# Designing a minibinder against an invasion associated locus B family protein

The target is a bacterial protein of the invasion associated locus B family. Its binding site is a β-sheet face rich in aromatic side chains, bordered by charged residues, loops and an N-terminal helix. The binder is a 79-residue helical miniprotein whose fourth helix lies across that sheet. Nothing here comes from binding measurements: every structure and outcome is predicted.

Target sequence: MNKRVWAGLLLAAGLAAPAFGQTAAFKGKNGDWSVYANDAGAKKTCFAVAQPRSKKPKNVKRDPIYFYVSIWPKDKVANEISVKMGYPLKPGVDATIKIADKTFKLFTKGQGAYVEKAAVEKEVVAAMKAGAVMVVQGRSTRGTLTTDEYSLTGISKALEAASAACK

Starting binder: MTLREFMKSKKFEKYFEKQMKKYKNFDDFMKLMEKVAKKFKKSGGGSSSASSASSSASDSEVFYAFIYLQALRYFKYKD

A model of the two together, with the target as the first chain:
């Protein structure tokens, strides 16, 4: 019954695949932080990812929310922070990360929030490893302020696992 | 073919790159990816491959974790 869909898609490509899809794998979970790796040559990446434990306001529909810390060996990037906020972020209004008494700015594009400079990404990761809770805030195009709370339990081990997978 | 098998394929890699270039924004691209994932569920692809092993993740979890990151990164650097 289902063979026609798969066979059609598979045969249409007719190409020898690079290792891209063969190494895309879940590597484990530490606290709320899941580790994935994709060994695909120039697109190789390993990352830790979590969803927030608390999302406010609760009465607003949002697409799935993910916080990433990613490694891109071919680009020599070790601590890239990107956040899928689950809604279109207001242009020109920064999102923020708060960990303990530290606040970091995130520039926004569409639903994505990012740290601009690699040096600041290192500071954010250091704060994550030292902290217990991380709060991410953003403002929607409609003006809604969102507040997402993440547990940082397990982040140090998750990042070690991601780094090991990308060596 | 399962979703996991499909996303490991060269065919998926070319399809993903082609589609990502066609879409001007994250939301429109992600709506397409959700439809792709749903087709594998409706066609009876191995969505039941999930096990109770602590080191495993469902095909859908792997798909979204990977796809969202790739899309976020693409649109981060897009002018």
């Amino acid at each position: 019954m289902n063979k026609r869909v798969w066979a059609g898609l598979l045969l249409a490509a007719g190409l020898a695949a690079p290792a891209f899809g063969q190494t895309a794998a879940f590597k484990g979970k530490n606290g709320d932080w899941s580790v994935y790796a994709n060994d695909a040559g120039a697109k190789k990446t390993c990352f830790a990812v979590a969803q927030p434990r608390s999302k406010k306001p609760k009465n607003v529909k949002r697409d799935p929310i993910y916080f990433y810390v990613s490694i891109w060996p071919k680009d020599k990037v070790a601590n890239e922070i990107s956040v899928k906020m689950g809604y279109p972020l207001k242009p020109g209004v920064d999102a923020t990360i708060k960990i303990a008494d530290k606040t970091f700015k995130l520039f926004t594009k569409g639903q994505g929030a990012y740290v601009e400079k690699a040096a600041v990404e290192k500071e954010v990761v250091a704060a994550m490893k030292a902290g217990a809770v991380m709060v991410v805030q953003g403002r929607s195009t409609r003006g809604t302020l969102t507040t997402d709370e993440y547990s940082l339990t397990g982040i140090s081990k998750a990042l070690e696992a991601a780094s090991a997978a990308c060596k | 073919m399962t979703l996991r098998e499909f996303m490991k394929s060269k065919k998926f890699e070319k399809y993903f790159e082609k589609q990502m270039k066609k879409y001007k924004n994250f939301d429109d691209f992600m709506k397409l990816m959700e439809k792709v994932a749903k087709k594998f569920k409706k066609s009876g692809g191995g969505s039941s491959s999930a096990s109770s092993a602590s080191s495993s993740a469902s095909d859908s979890e792997v798909f979204y974790a990977f796809i969202y990151l790739q899309a976020l990164r693409y649109f981060k650097y897009k002018d």

Each trial is compared with the template, the best design up to that point.

## Helix 4 and the loop before it

Trial 1 makes V62H near the start of helix 4, where the valine grazes target A24 and Y36. The substitution leaves the binder's predicted hold about as it was. The binder moves, and the histidine meets target F26 and hydrogen bonds to Y36, while binder Q70 loses target W72. Gains and losses may cancel, and valine stays.

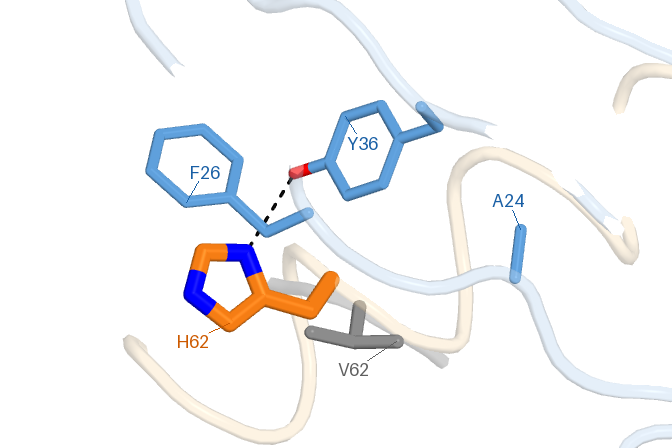
V62H beside target A24, F26 and Y36, with the old side chain gray, the new one orange and target residues blue. Only one of the repeated predictions is pictured each time, with dashes for its possible hydrogen bonds; some don't hold up in repeat predictions, and the text doesn't count them.

Trial 2 tests E61I+K76S, both in helix 4. E61 only brushes target Y36, whereas K76 lies against target F107 and Y114 and forms a backbone hydrogen bond with K109. The pair makes predicted binding much weaker and is discarded. No reliable complex emerges, so there are no new contacts to read. Serine lacks lysine's long aliphatic stem for covering aromatic rings, a plausible cause, though E61I could contribute.

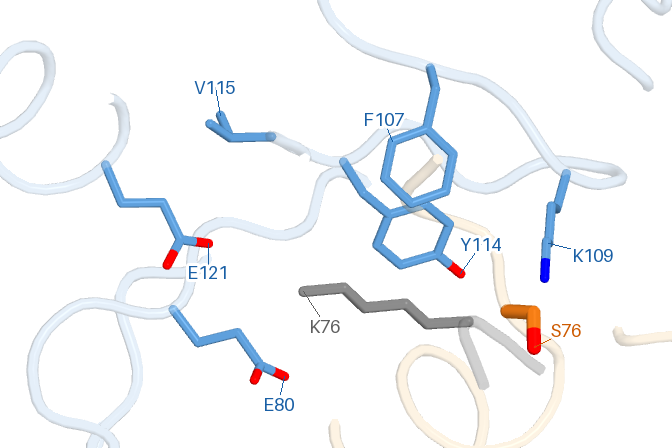
K76S, laid onto the template's pose, near target E80, F107, K109 and Y114.

Trial 3 combines M1G+A57S. Binder M1 has no lasting contact, and A57, in the loop before helix 4, rests on target F26. With these substitutions, the binder likely ranks alongside the template, which is retained. Glycine remains unengaged; serine keeps F26 and hydrogen bonds to target Y36 as the binder resettles. Again, a hydrogen bond to this tyrosine brings no evident gain, perhaps because it merely replaces one to water.

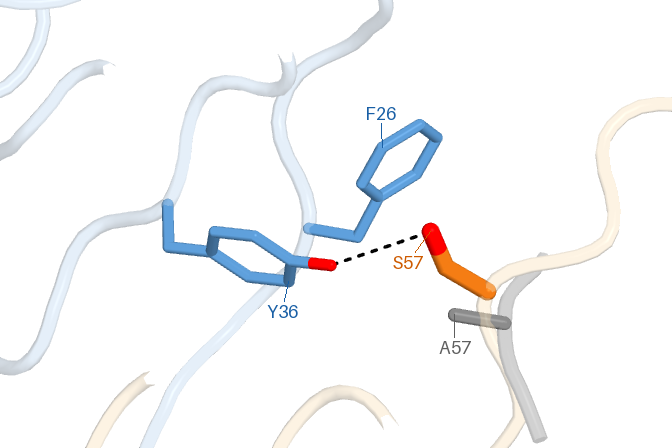
A57S next to target F26 and Y36.

Trial 4 is A65I, in helix 4. The alanine touches target Y36 and F47 and has a backbone hydrogen bond with target Y68. Predicted affinity increases, and the variant becomes the template. Isoleucine keeps those contacts and reaches target Y66, probably filling space among the rings that a methyl group leaves empty. The binder also adjusts, bringing its F12 and F66 against target Q22.

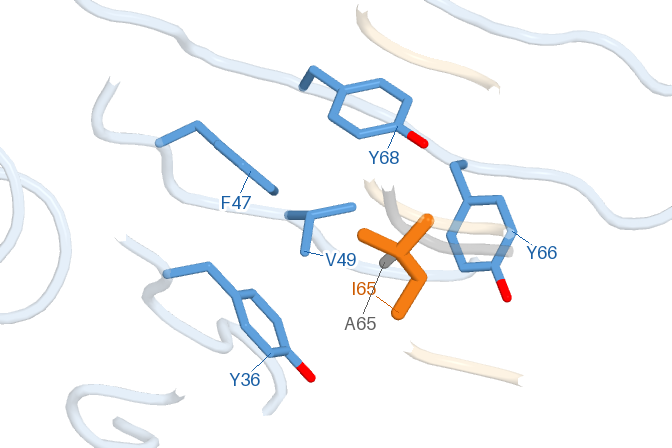
A65I among target Y36, F47, V49, Y66 and Y68.

## Helices 1 and 3

Trial 5 introduces M7E+S43K. M7 in helix 1 skims target Q22, and S43 in helix 3 has no persistent partner. Swapped into the template, the pair does not appreciably alter predicted binding and is not kept. Neither new residue engages the target, which probably explains the indifference. In the slightly different arrangement, binder K76 pairs with target E121 while binder F12 leaves Q22.

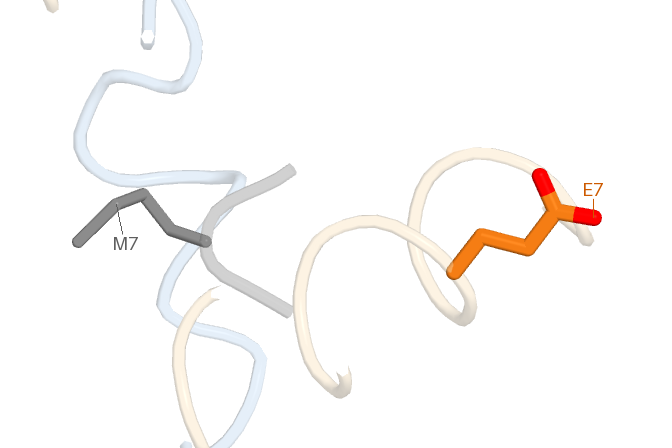
M7E, with the old binder laid onto the new pose and no target residue close enough to draw.

Trial 6 places F6K+E34L in helices 1 and 3, where neither original residue holds a steady contact. When the pair is modeled, the complex is essentially unaffected, and the template stands. The replacements also stay clear of the target. Binder K76 again finds target E121, while binder F26 and D27 slip off target K84 and Q111, suggesting some play along this edge.

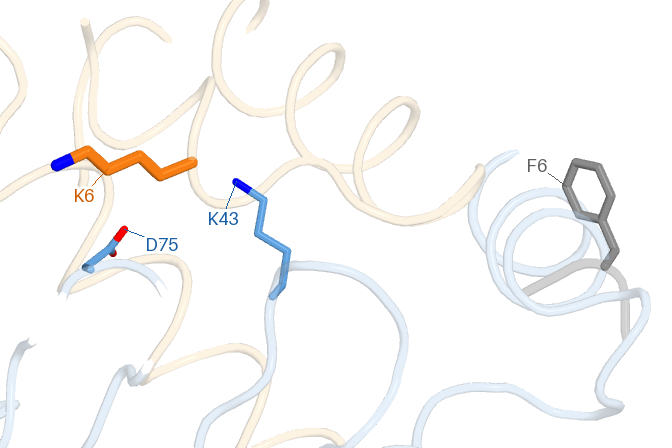
F6K, with the old binder laid onto the new pose, shown with target K43 and D75.

## The aromatic face of the sheet

Trial 7 tries F66I+K76Y in helix 4. Binder F66 spreads across target Q22, T23, A24, N38, T45 and F47. K76 covers target F107 and Y114, keeps its backbone bond with K109 and forms a salt bridge with E80. The pair leaves the predicted hold far looser and is dropped. The binder finds no convincing placement. Isoleucine cannot match a ring's broad surface, and tyrosine lacks lysine's charge and flexibility. Either could be responsible, although both variants that replace K76 fare badly.

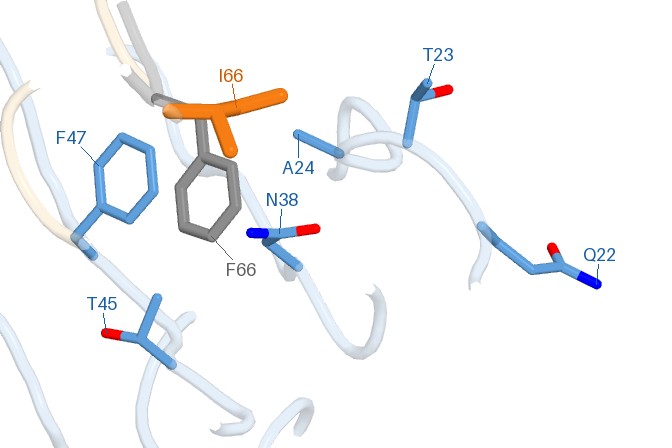
F66I with target Q22, T23, A24, N38, T45 and F47.

Trial 8 pairs K14D+Y68S. K14 in helix 2 makes no regular contact, and binder Y68 in helix 4 leans on target Y66 and K84. The substitutions make predicted binding little different, and neither is adopted here. Aspartate finds no partner, and serine retains only K84. As the binder shifts, its Q70 regains target W72 and its K76 reaches E121. The tyrosine ring appears dispensable.

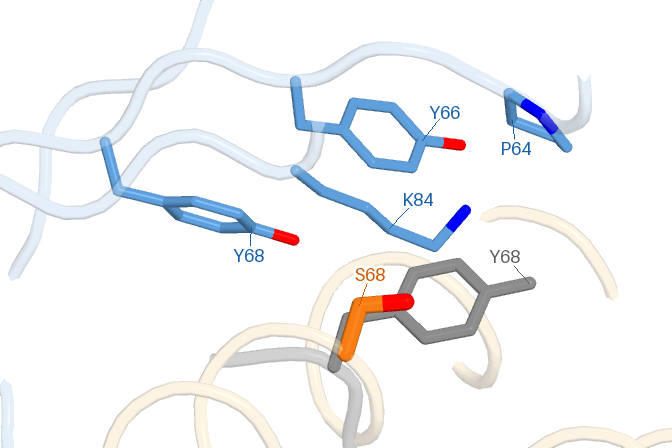
Binder Y68S near target P64, Y66, Y68 and K84.

Trial 9 makes E13Q+L69H. E13 in helix 2 lightly touches target Q22, while L69 in helix 4 sits among target F47, Y68, S70 and W72. With this pair, the binder likely ranks above the template and replaces it. Glutamine meets target A40. Histidine keeps the aromatic neighbors, adds T45, hydrogen bonds to S70 and gains a backbone bond with target Y68. A polar ring plausibly suits a hydroxyl set among aromatics, but the binder also moves, and the substitutions are not tested separately.

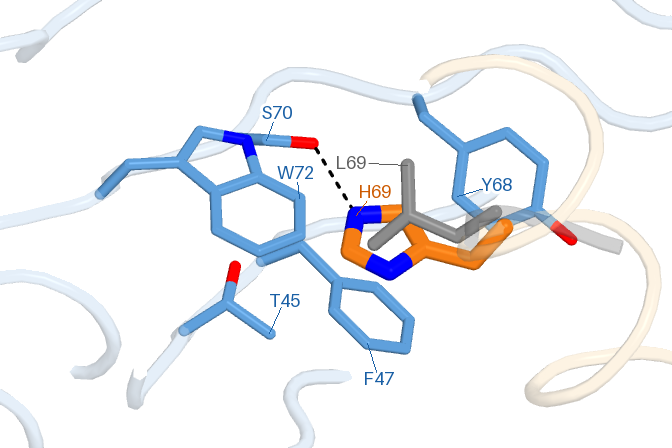
L69H among target T45, F47, Y68, S70 and W72.

## Around the rim of the site

Trial 10 tests I65V+R73V in helix 4. I65 contacts target Y36, F47 and Y66; R73 lies on target W72 and forms salt bridges with D75 and E80. Predicted affinity decreases, so the template is unchanged. V65 keeps the same partners with less bulk, and V73 touches W72 and E80 without the salt bridges. Lost charge pairing, a looser fit at 65 and valine's modest helix propensity could all contribute.

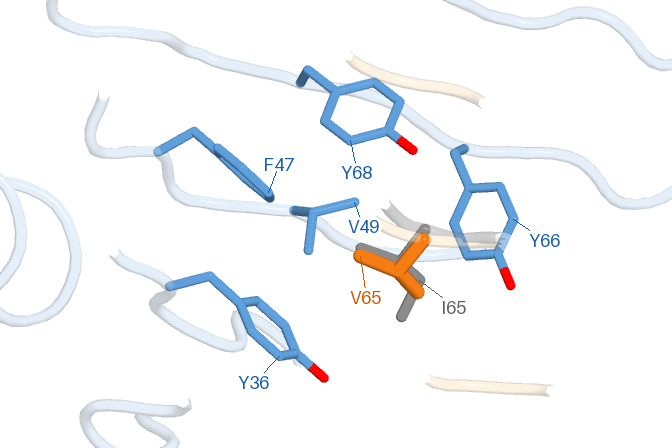
I65V among target Y36, F47, V49, Y66 and Y68.

Trial 11 introduces E17R+D27L. E17 in helix 2 hydrogen bonds to the backbone of target A42, and D27 in helix 3 to target Q111. Swapped into the template, the pair impairs predicted binding and is set aside. Arginine finds no stable partner, and leucine only grazes target D63, P88 and Q111. The likely cost is giving up hydrogen bond acceptors without burying much surface in return.

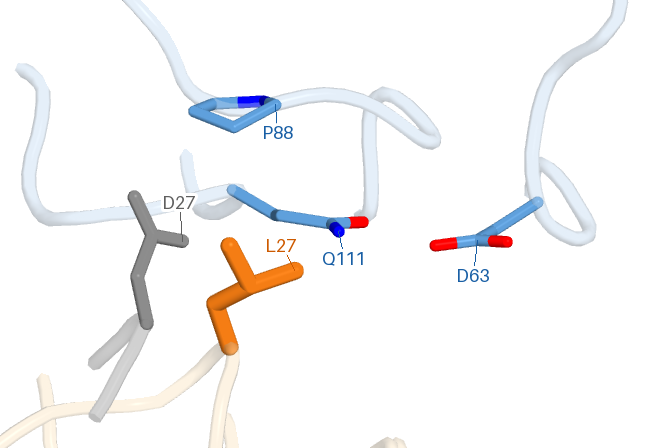
D27L near target D63, P88 and Q111.

Trial 12 combines K8N+Y68S. K8 in helix 1 rests against target T23 and A24, and binder Y68 now touches target P64, Y66 and K84. When the pair is modeled, the complex is stabilized, making this the template. Asparagine hydrogen bonds to the A24 backbone, serine keeps Y66 and K84, and binder S55 reaches target F26. Since Y68S brought no gain alongside K14D, K8N is the tempting explanation, but the template has changed since then.

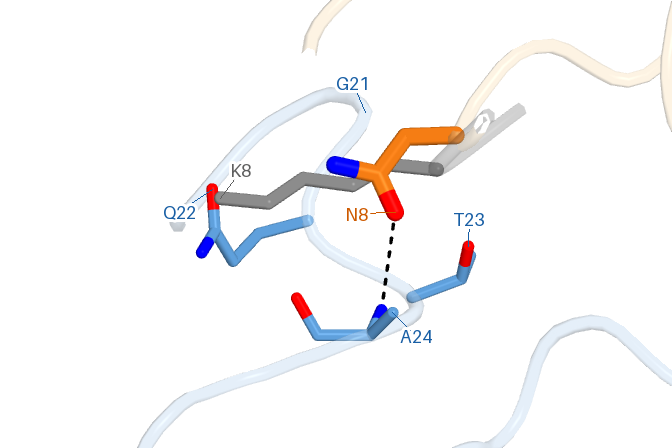
K8N beside target G21, Q22, T23 and A24.

Trial 13 makes Q13T+R73H. Q13 in helix 2 touches target A40. R73 retains target W72 and its salt bridges but also lies near the like-charged target K43. The pair leaves the predicted hold much as it was and is not carried forward. Threonine keeps A40, while histidine lies on W72 and hydrogen bonds to E80. Unlike valine, it preserves a polar link and may also ease the repulsion, so the salt bridges themselves seem replaceable.

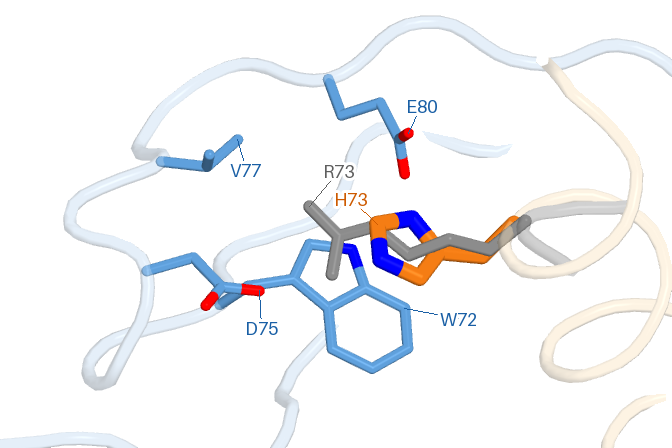
R73H with target W72, D75, V77 and E80.

## The two ends of the binder

Trial 14 tries F75S+K78Y. F75, late in helix 4, just reaches target K109 and Y114, and K78 in the tail has a backbone hydrogen bond with K109. The pair makes predicted binding much weaker and is rejected. Serine still brushes both residues, and tyrosine skims K109 without the bond. Elsewhere, binder Q13 loses target A40. These modest changes hardly explain so large a drop; F75 may support the binder's own fold.

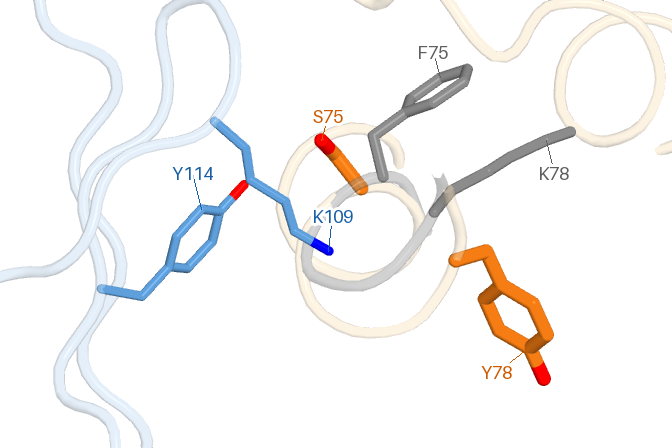
F75S+K78Y beside target K109 and Y114.

Trial 15 places R4F+K39E in helices 1 and 3, where neither original residue consistently touches the target. With these substitutions, the binder likely ranks above the template, and both are kept. Phenylalanine settles on target A25, and glutamate lies against target M1 and W6. Binder M1 and F6 also engage the target's N-terminal helix, although binder N8 loses its bond to A24. Added nonpolar contact may explain the gain, which cannot be assigned to either substitution alone.

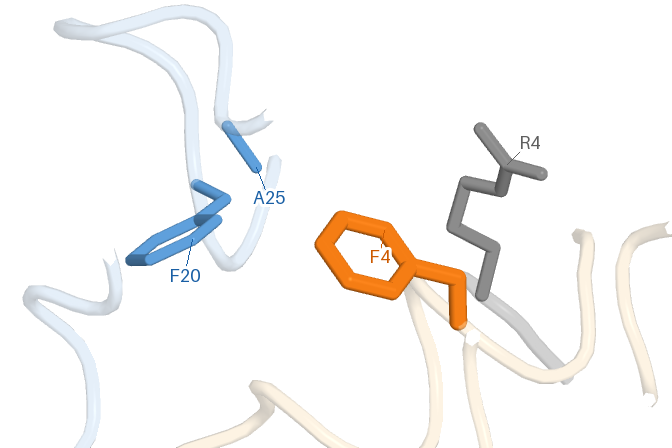
R4F, with the old binder laid onto the new pose, near target F20 and A25.

## What the target wants

The best design comes from trial 15 and carries R4F+K8N+E13Q+K39E+A65I+Y68S+L69H. Its interface is confidently modeled, and it is predicted to bind far better than the starting design.

Final binder: MTLFEFMNSKKFQKYFEKQMKKYKNFDDFMKLMEKVAKEFKKSGGGSSSASSASSSASDSEVFYIFISHQALRYFKYKD

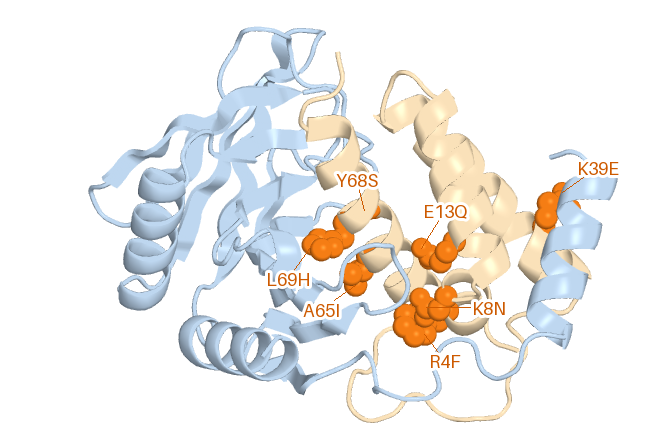
The final complex, with the target pale blue, the binder pale orange and side chains that differ from the start as orange spheres.

The predictions favor an interface carried by helix 4. Position 65 suits a substantial hydrophobe, and isoleucine there is the only gain isolated to one substitution. They also favor a broad ring at 66 against target Y36 and F47, and histidine at 69 beside target S70. Binder L72, never varied, contacts target Y68, K84 and Y114. Position 73 appears to want a hydrogen bond donor for target E80, and 76 a long, positive side chain across target F107 and Y114. Serine suffices at 68.

Around this core, the models favor hydrogen bond acceptors at binder 17 and 27, and nonpolar contact from F4, F6 and F40 with the target's N-terminal region. Extra hydrogen bonds to target Y36 offer no evident benefit. The changes to avoid are valines at 65 and 73 together and, above all, replacing binder K76, F66 or the F75 and K78 pair, bearing in mind that each of these warnings rests on paired substitutions.